# Fitting a minibinder to an MPN domain-containing protein

The surface this binder covers is formed mainly by two helical stretches of an MPN domain-containing protein from Bacillota, where nonpolar side chains lie beside charged ones. The binder, 67 residues long, meets them with two helices of its own.

Target sequence: MKKNANNTLPAKRVDVVSLKMVREGSFLYGGRRVCTPVDAVEIMRRFLEDIDREVFAIACLNTKNEPLCVSVVSLGTLSSTTVHPREVFKVALLANAASVIIFHNHPSGDPSPSSEDKSITKRLSEAGELLGISVLDHVVIGSGGRFTSFKEAGLFR

Starting binder: SAELDATDDSARLSLRMIAFLKARYKKEKSKKLRKKFRDFIKDIEADAEALYEKGKKLAGPGYKVGQ

Predicted structure:
């Protein structure tokens, strides 16, 4: 006979569960910590430069600003209807990210941010503040090694 | 199925996000920030509901998130 300390009720089975990411691939990052916009570009350039469509992606970082993972979040024209904070931050949660850097490309090759890019950046930054997962920068990748960092351009509040 | 599994995973993450935001919301005193929390929670709740309905279509009327 076994009775627990909680009255005469039988013991309650309590499951211990976890969620896991599935790794689709990997690459070696030439740096270790992301300290500058150039460091951030080196994470994503191979995936976003010179492609024929807009892609929105994130890099998840730990407390030391080391990349944990990268993930494509959306394909197609960047807008508030195609990039939503809930989708961005689901990846960050699974990665146990302390912070994220968000990226997208312009197939035109011109990395100048649009008004929509600015609006989405504000929405994501505000959501990150509420979740305790900072958005450190938004980097727009163009062609020929060109890019725009929101932080460097003074577009980041 | 792969589609059902992905739908269920996304629903579970949405529920975690809601729980986390609600916990922070309870402690937040700023009227402006409290509104931002409420708006974000409401948005994710709508997404979680849509994912639940999709799971029901994929798995049948007995579907529960996480099964």
């Amino acid at each position: 006979m076994k009775k627990n300390a909680n009255n005469t009720l039988p013991a309650k089975r309590v499951d211990v569960v976890s969620l896991k990411m599935v790794r689709e691939g990997s690459f070696l990052y030439g740096g270790r910590r992301v300290c500058t916009p150039v460091d951030a570009v080196e994470i994503m350039r191979r995936f976003l430069e010179d492609i024929d469509r807009e892609v929105f992606a994130i890099a998840c970082l730990n407390t030391k600003n080391e990349p944990l993972c990268v993930s494509v979040v959306s394909l197609g024209t960047l807008s508030s209807t195609t990039v939503h904070p809930r989708e961005v931050f689901k990846v960050a949660l699974l990665a146990n990210a302390a912070s994220v850097i968000i990226f997208h490309n312009h197939p035109s090759g011109d990395p100048s941010p649009s008004s929509e890019d600015k609006s989405i950046t504000k929405r994501l930054s505000e959501a990150g503040e509420l979740l305790g997962i900072s958005v450190l920068d938004h980097v727009v990748i163009g062609s020929g090694g060109r890019f725009t960092s929101f932080k460097e351009a003074g577009l980041f509040r | 199925s792969a589609e059902l599994d992905a739908t269920d995973d996304s629903a579970r993450l949405s529920l975690r996000m809601i729980a986390f935001l609600k916990a922070r919301y309870k402690k937040e005193k700023s009227k402006k920030l409290r509104k931002k929390f409420r708006d974000f929670i409401k948005d994710i709740e709508a997404d979680a509901e849509a994912l639940y309905e999709k799971g029901k279509k994929l798995a049948g009327p007995g579907y529960k998130v996480g099964q």

Every structure and outcome here comes from a predictive model, with no binding measured. Each candidate makes one replacement in the template, the best binder so far, and is compared with it.

## The leucine patch and target Lys90

What does Phe37Asn do in the binder's second helix?

Result: The candidate ranks far lower than the template. Binder Phe37 rests against target Leu130, whereas the asparagine version cannot be placed reliably. A small polar amide is probably a poor partner for leucine.

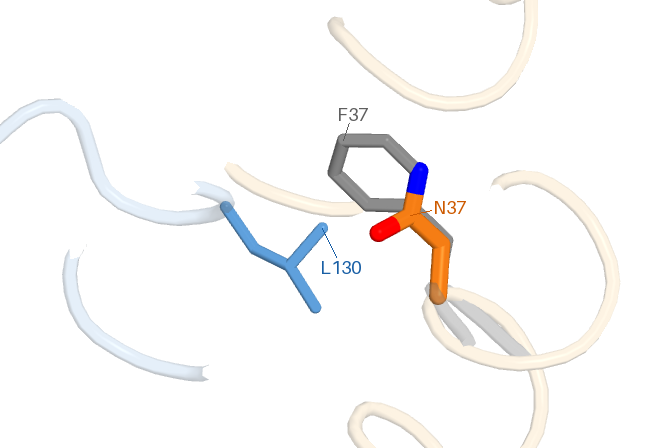
Phe37Asn overlaid on the template's pose, with the old side chain gray, the new one orange and target Leu130 blue. Dashes in these pictures mark polar contacts in a single prediction; only those that persist from model to model count as bonds in the text.

How does the nonpolar replacement Phe37Met fare?

Result: It also underperforms badly in silico, leaving the binding geometry uncertain. Taken together, these candidates suggest that covering target Leu130 takes the ring's size or shape as well as its hydrophobicity.

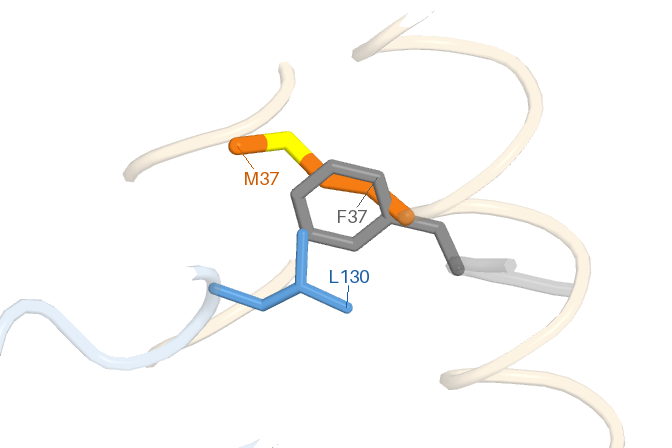
Phe37Met beside target Leu130.

In the first helix, what follows from Ser14Asn?

Result: Predicted affinity is lower. Binder Ser14 hydrogen-bonds to target Lys90. Asparagine can also accept hydrogen bonds, but no dependable complex emerges, so its larger, neutral amide may fit less well.

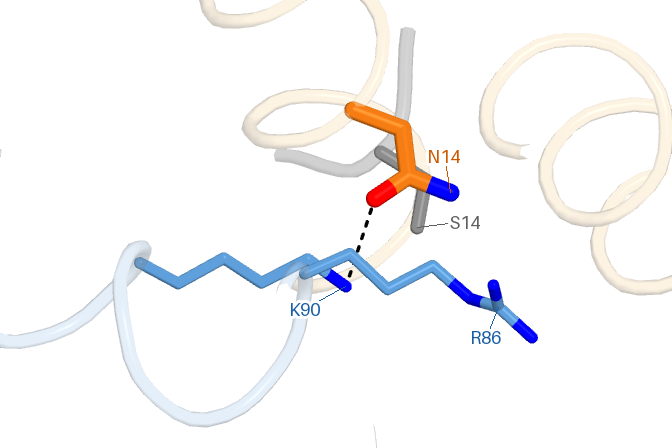
Ser14Asn with target Arg86 and Lys90.

What happens when Phe40Tyr adds a hydroxyl in the second helix?

Result: It is predicted to diminish binding sharply. Binder Phe40 nestles among target Pro85, Ala127, Leu130 and Leu131. The tyrosine's placement is unresolved, but burying a hydroxyl in this nonpolar setting would probably be costly.

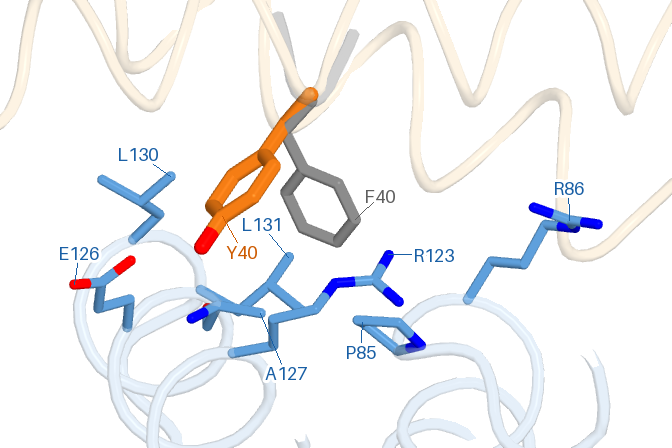
Phe40Tyr overlaid on the template's pose, among target residues including Pro85, Ala127, Leu130 and Leu131.

How does the first helix respond to Leu13Phe?

Result: The candidate ranks lower. Binder Leu13 lies against target Leu19, Lys90 and Leu94, and with phenylalanine the model is unsure how the proteins meet. The rigid ring may be too bulky here.

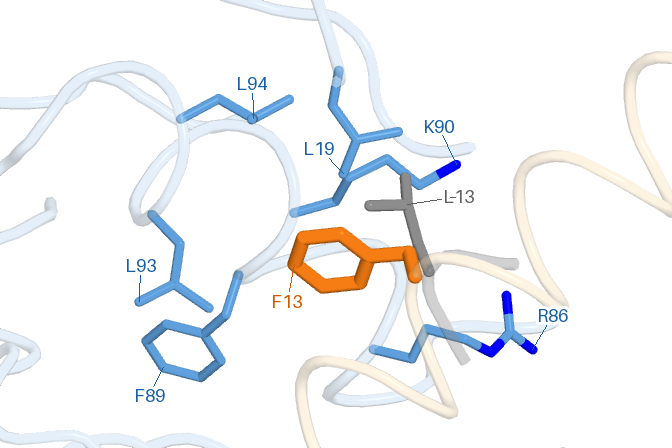
Leu13Phe with target residues including Leu19, Lys90 and Leu94.

What about Met17Ile, one nonpolar side chain for another?

Result: Predicted affinity is much lower. From the first helix, binder Met17 reaches target Arg86, Phe89, Lys90, Leu93 and Leu131, spanning both helical stretches. Isoleucine yields no trustworthy arrangement, perhaps because its shorter, branched chain lacks methionine's flexible reach.

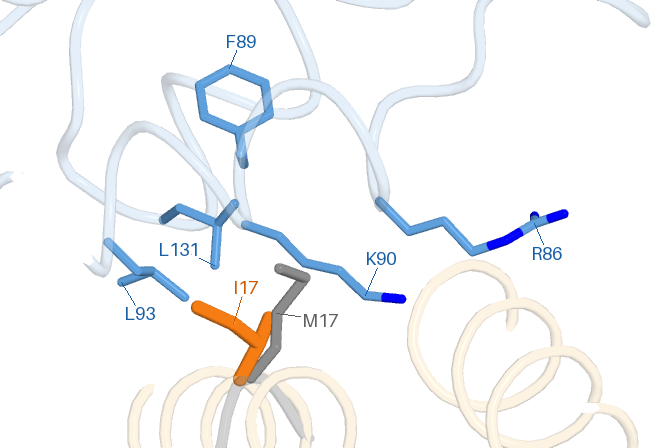
Met17Ile overlaid on the template's pose, with target Arg86, Phe89, Lys90, Leu93 and Leu131.

One turn along, what does Phe20Tyr do?

Result: It outperforms the template in silico by a wide margin and is carried forward. Both rings lean on target Leu131, so the contacts do not explain the gain. Compare binder position 40, where the same chemical change has the opposite outcome.

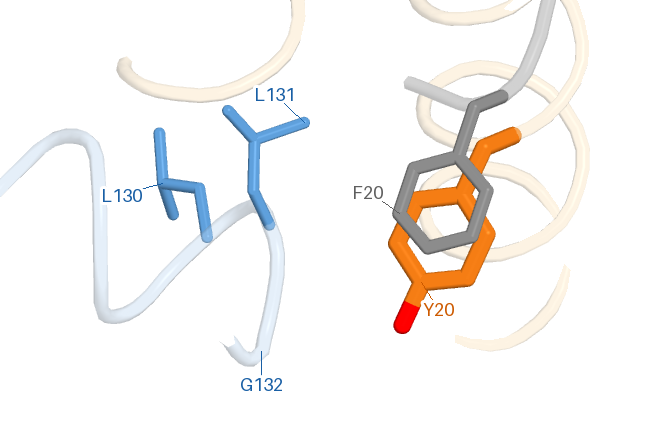
Phe20Tyr with target Leu130, Leu131 and Gly132.

## The early turns of the first helix

With binder Tyr20 in place, how does Leu13Tyr fare?

Result: It ranks far lower. In this template, binder Leu13 touches target Leu19 and Lys90, while the tyrosine candidate has no well-defined position. As with phenylalanine, an aromatic ring seems to suit this space less than leucine does.

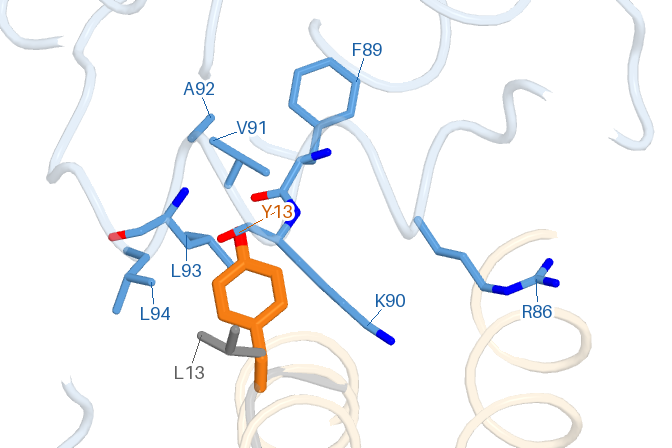
Leu13Tyr overlaid on the template's pose, with target residues including Lys90, Leu93 and Leu94.

What comes of adding a negative charge with Ser10Asp?

Result: Predicted affinity is far lower. Binder Ser10 hydrogen-bonds to target Lys90. Aspartate could in principle pair with that lysine, but the modelled complex becomes unreliable. Its extra bulk, or repulsion from target Glu87, may be responsible.

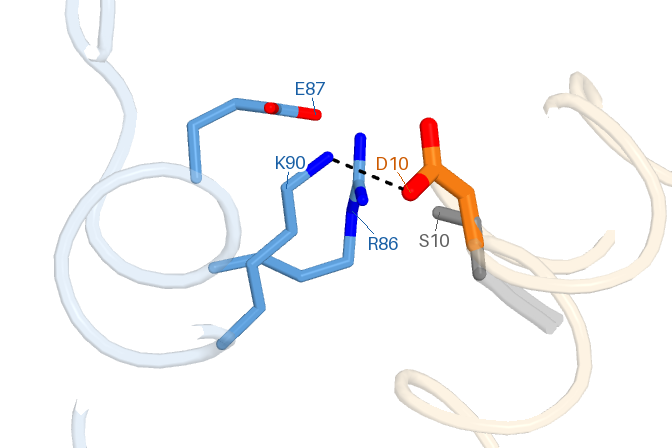
Ser10Asp with target Arg86, Glu87 and Lys90.

What if Asp5Glu lengthens an existing acid?

Result: The candidate ranks higher and becomes the template. Binder Asp5 has no consistent partner, whereas Glu5 forms a salt bridge with target Lys20, plausibly thanks to its extra methylene. Elsewhere, binder Phe40 gains contact with target Arg86, and binder Lys36 loses contact with target Leu130.

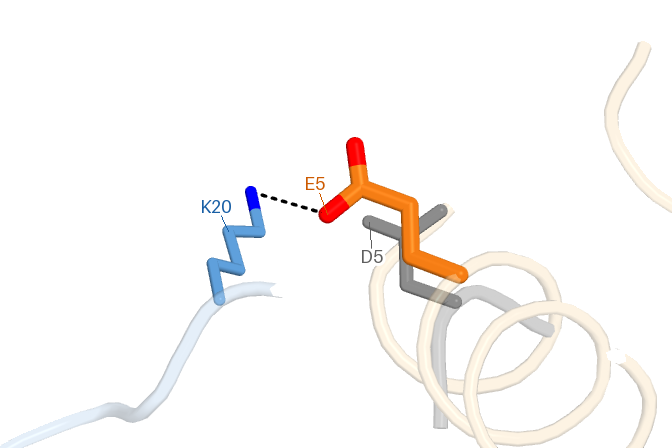
Asp5Glu beside target Lys20.

## Charged positions around the rim

What is the effect of Arg16Ile in the first helix?

Result: It underperforms heavily in silico. Binder Arg16 only grazes target Leu93, yet with isoleucine the model finds no convincing fit. So slight a contact does not account for the drop.

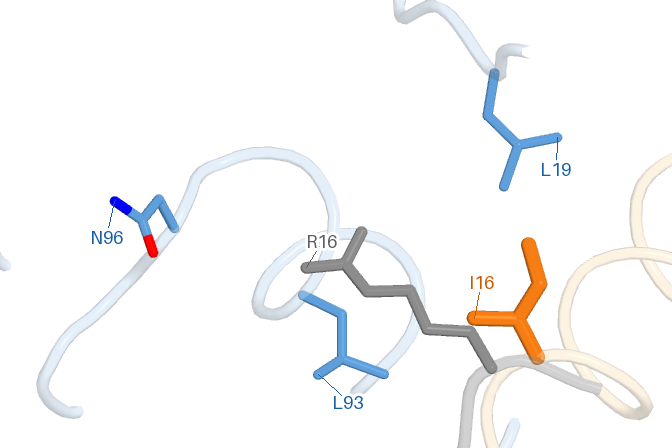
Arg16Ile with target Leu19, Leu93 and Asn96.

In the second helix, how does Asp43Tyr compare?

Result: It is predicted to diminish binding greatly. Binder Asp43 hydrogen-bonds to target His84 and forms a salt bridge with target Arg86. Tyrosine leaves the docking in doubt, probably because a large neutral ring cannot stand in for a compact acid.

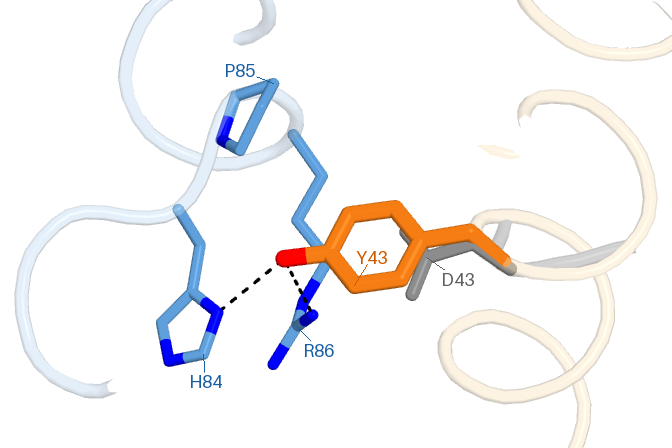
Asp43Tyr with target His84, Pro85 and Arg86.

And Asp9Leu, which removes an acid from the first helix?

Result: Predicted affinity is higher, and the replacement joins the template. Binder Asp9 merely brushes target Lys20, while Leu9 settles against target Leu19. The likely benefit is trading a little-used charge for hydrophobic contact.

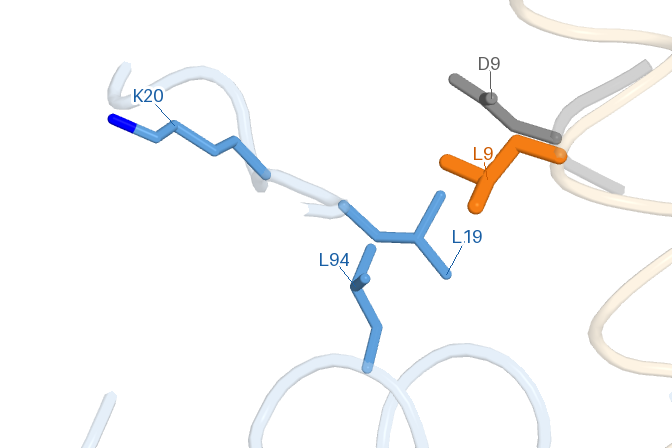
Asp9Leu with target Leu19, Lys20 and Leu94.

## Along the first helix's binding face

What does Ser14Leu do in this template?

Result: It ranks much lower. Leucine cannot make the hydrogen bond between binder Ser14 and target Lys90, and no clear binding mode appears. This spot probably needs a polar partner for the lysine.

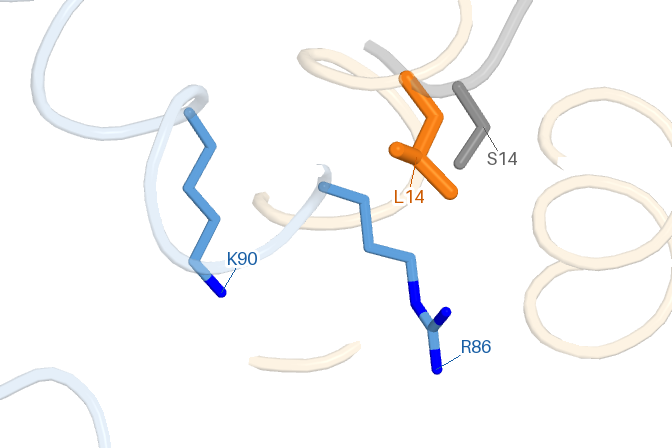
Ser14Leu with target Arg86 and Lys90.

How does Ser14Asp fare at the same position?

Result: It is predicted to boost binding and is kept. The hydrogen bond to target Lys90 becomes a salt bridge. Since similarly sized asparagine ranks lower, albeit in an earlier template, and leucine far lower, charge is the likely advantage.

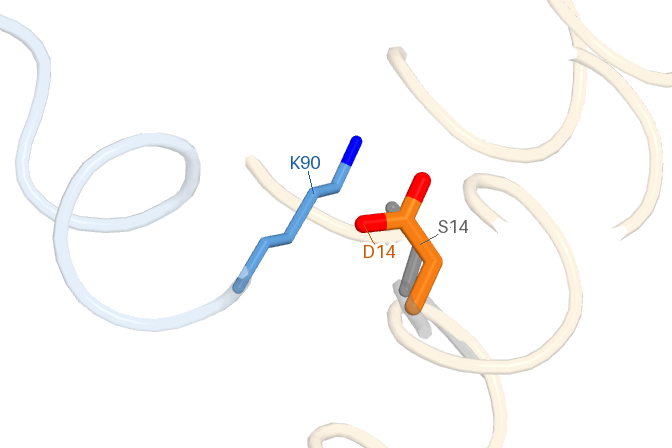
Ser14Asp beside target Lys90.

Two turns along, what follows from Leu21Arg?

Result: The candidate underperforms severely in silico. Binder Leu21 covers target Leu130 and Leu131, and the arginine version cannot be positioned with confidence. A charged group presumably suits these leucines poorly.

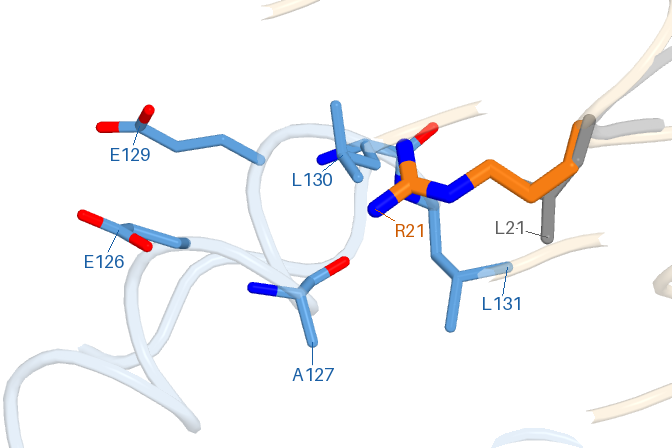
Leu21Arg overlaid on the template's pose, with target residues including Glu129, Leu130 and Leu131.

## The whole interface

The best design carries Asp5Glu, Asp9Leu, Ser14Asp and Phe20Tyr. It ranks far higher than the start, and its interface is predicted with confidence.

Final binder: SAELEATDLSARLDLRMIAYLKARYKKEKSKKLRKKFRDFIKDIEADAEALYEKGKKLAGPGYKVGQ

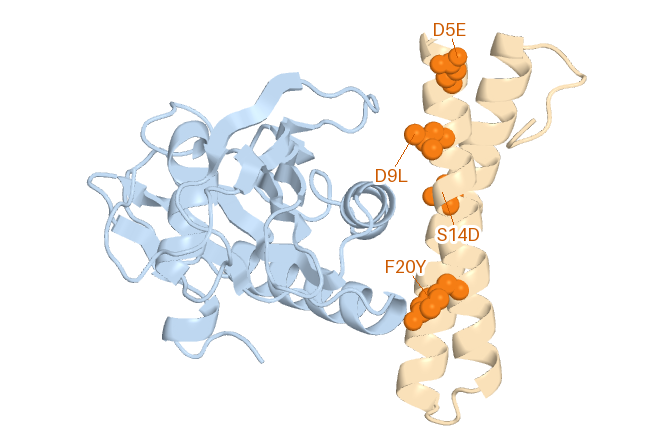
The final complex, with the target pale blue, the binder pale orange and side chains that differ from the start as orange spheres.

The predictions favor a closely fitted nonpolar core. Binder Met17, Leu21, Phe37 and Phe40 cover the patch around target Leu130 and Leu131, with tyrosine preferred at position 20. Binder Leu9 and Leu13 extend this cover, and in the final model Leu9 meets target Leu94 rather than Leu19.

Beside the core, they favor well-placed acids: binder Asp14 for target Lys90, binder Asp43 for target Arg86, and binder Asp47 for both. Binder position 10 does better as a small, neutral serine than as aspartate. Glutamate is preferred at position 5, although its salt bridge is not among the final contacts. Binder Arg24 hydrogen-bonds to the backbone of target Glu129 and Leu130, and binder Lys36 pairs with target Glu126, but these two binder residues, like Asp47, remain untested.

In the binder, the predictions argue against aromatic rings at 13 and 43, asparagine or leucine at 14, isoleucine at 16 or 17, arginine at 21, losing the ring at 37 and adding a hydroxyl at 40.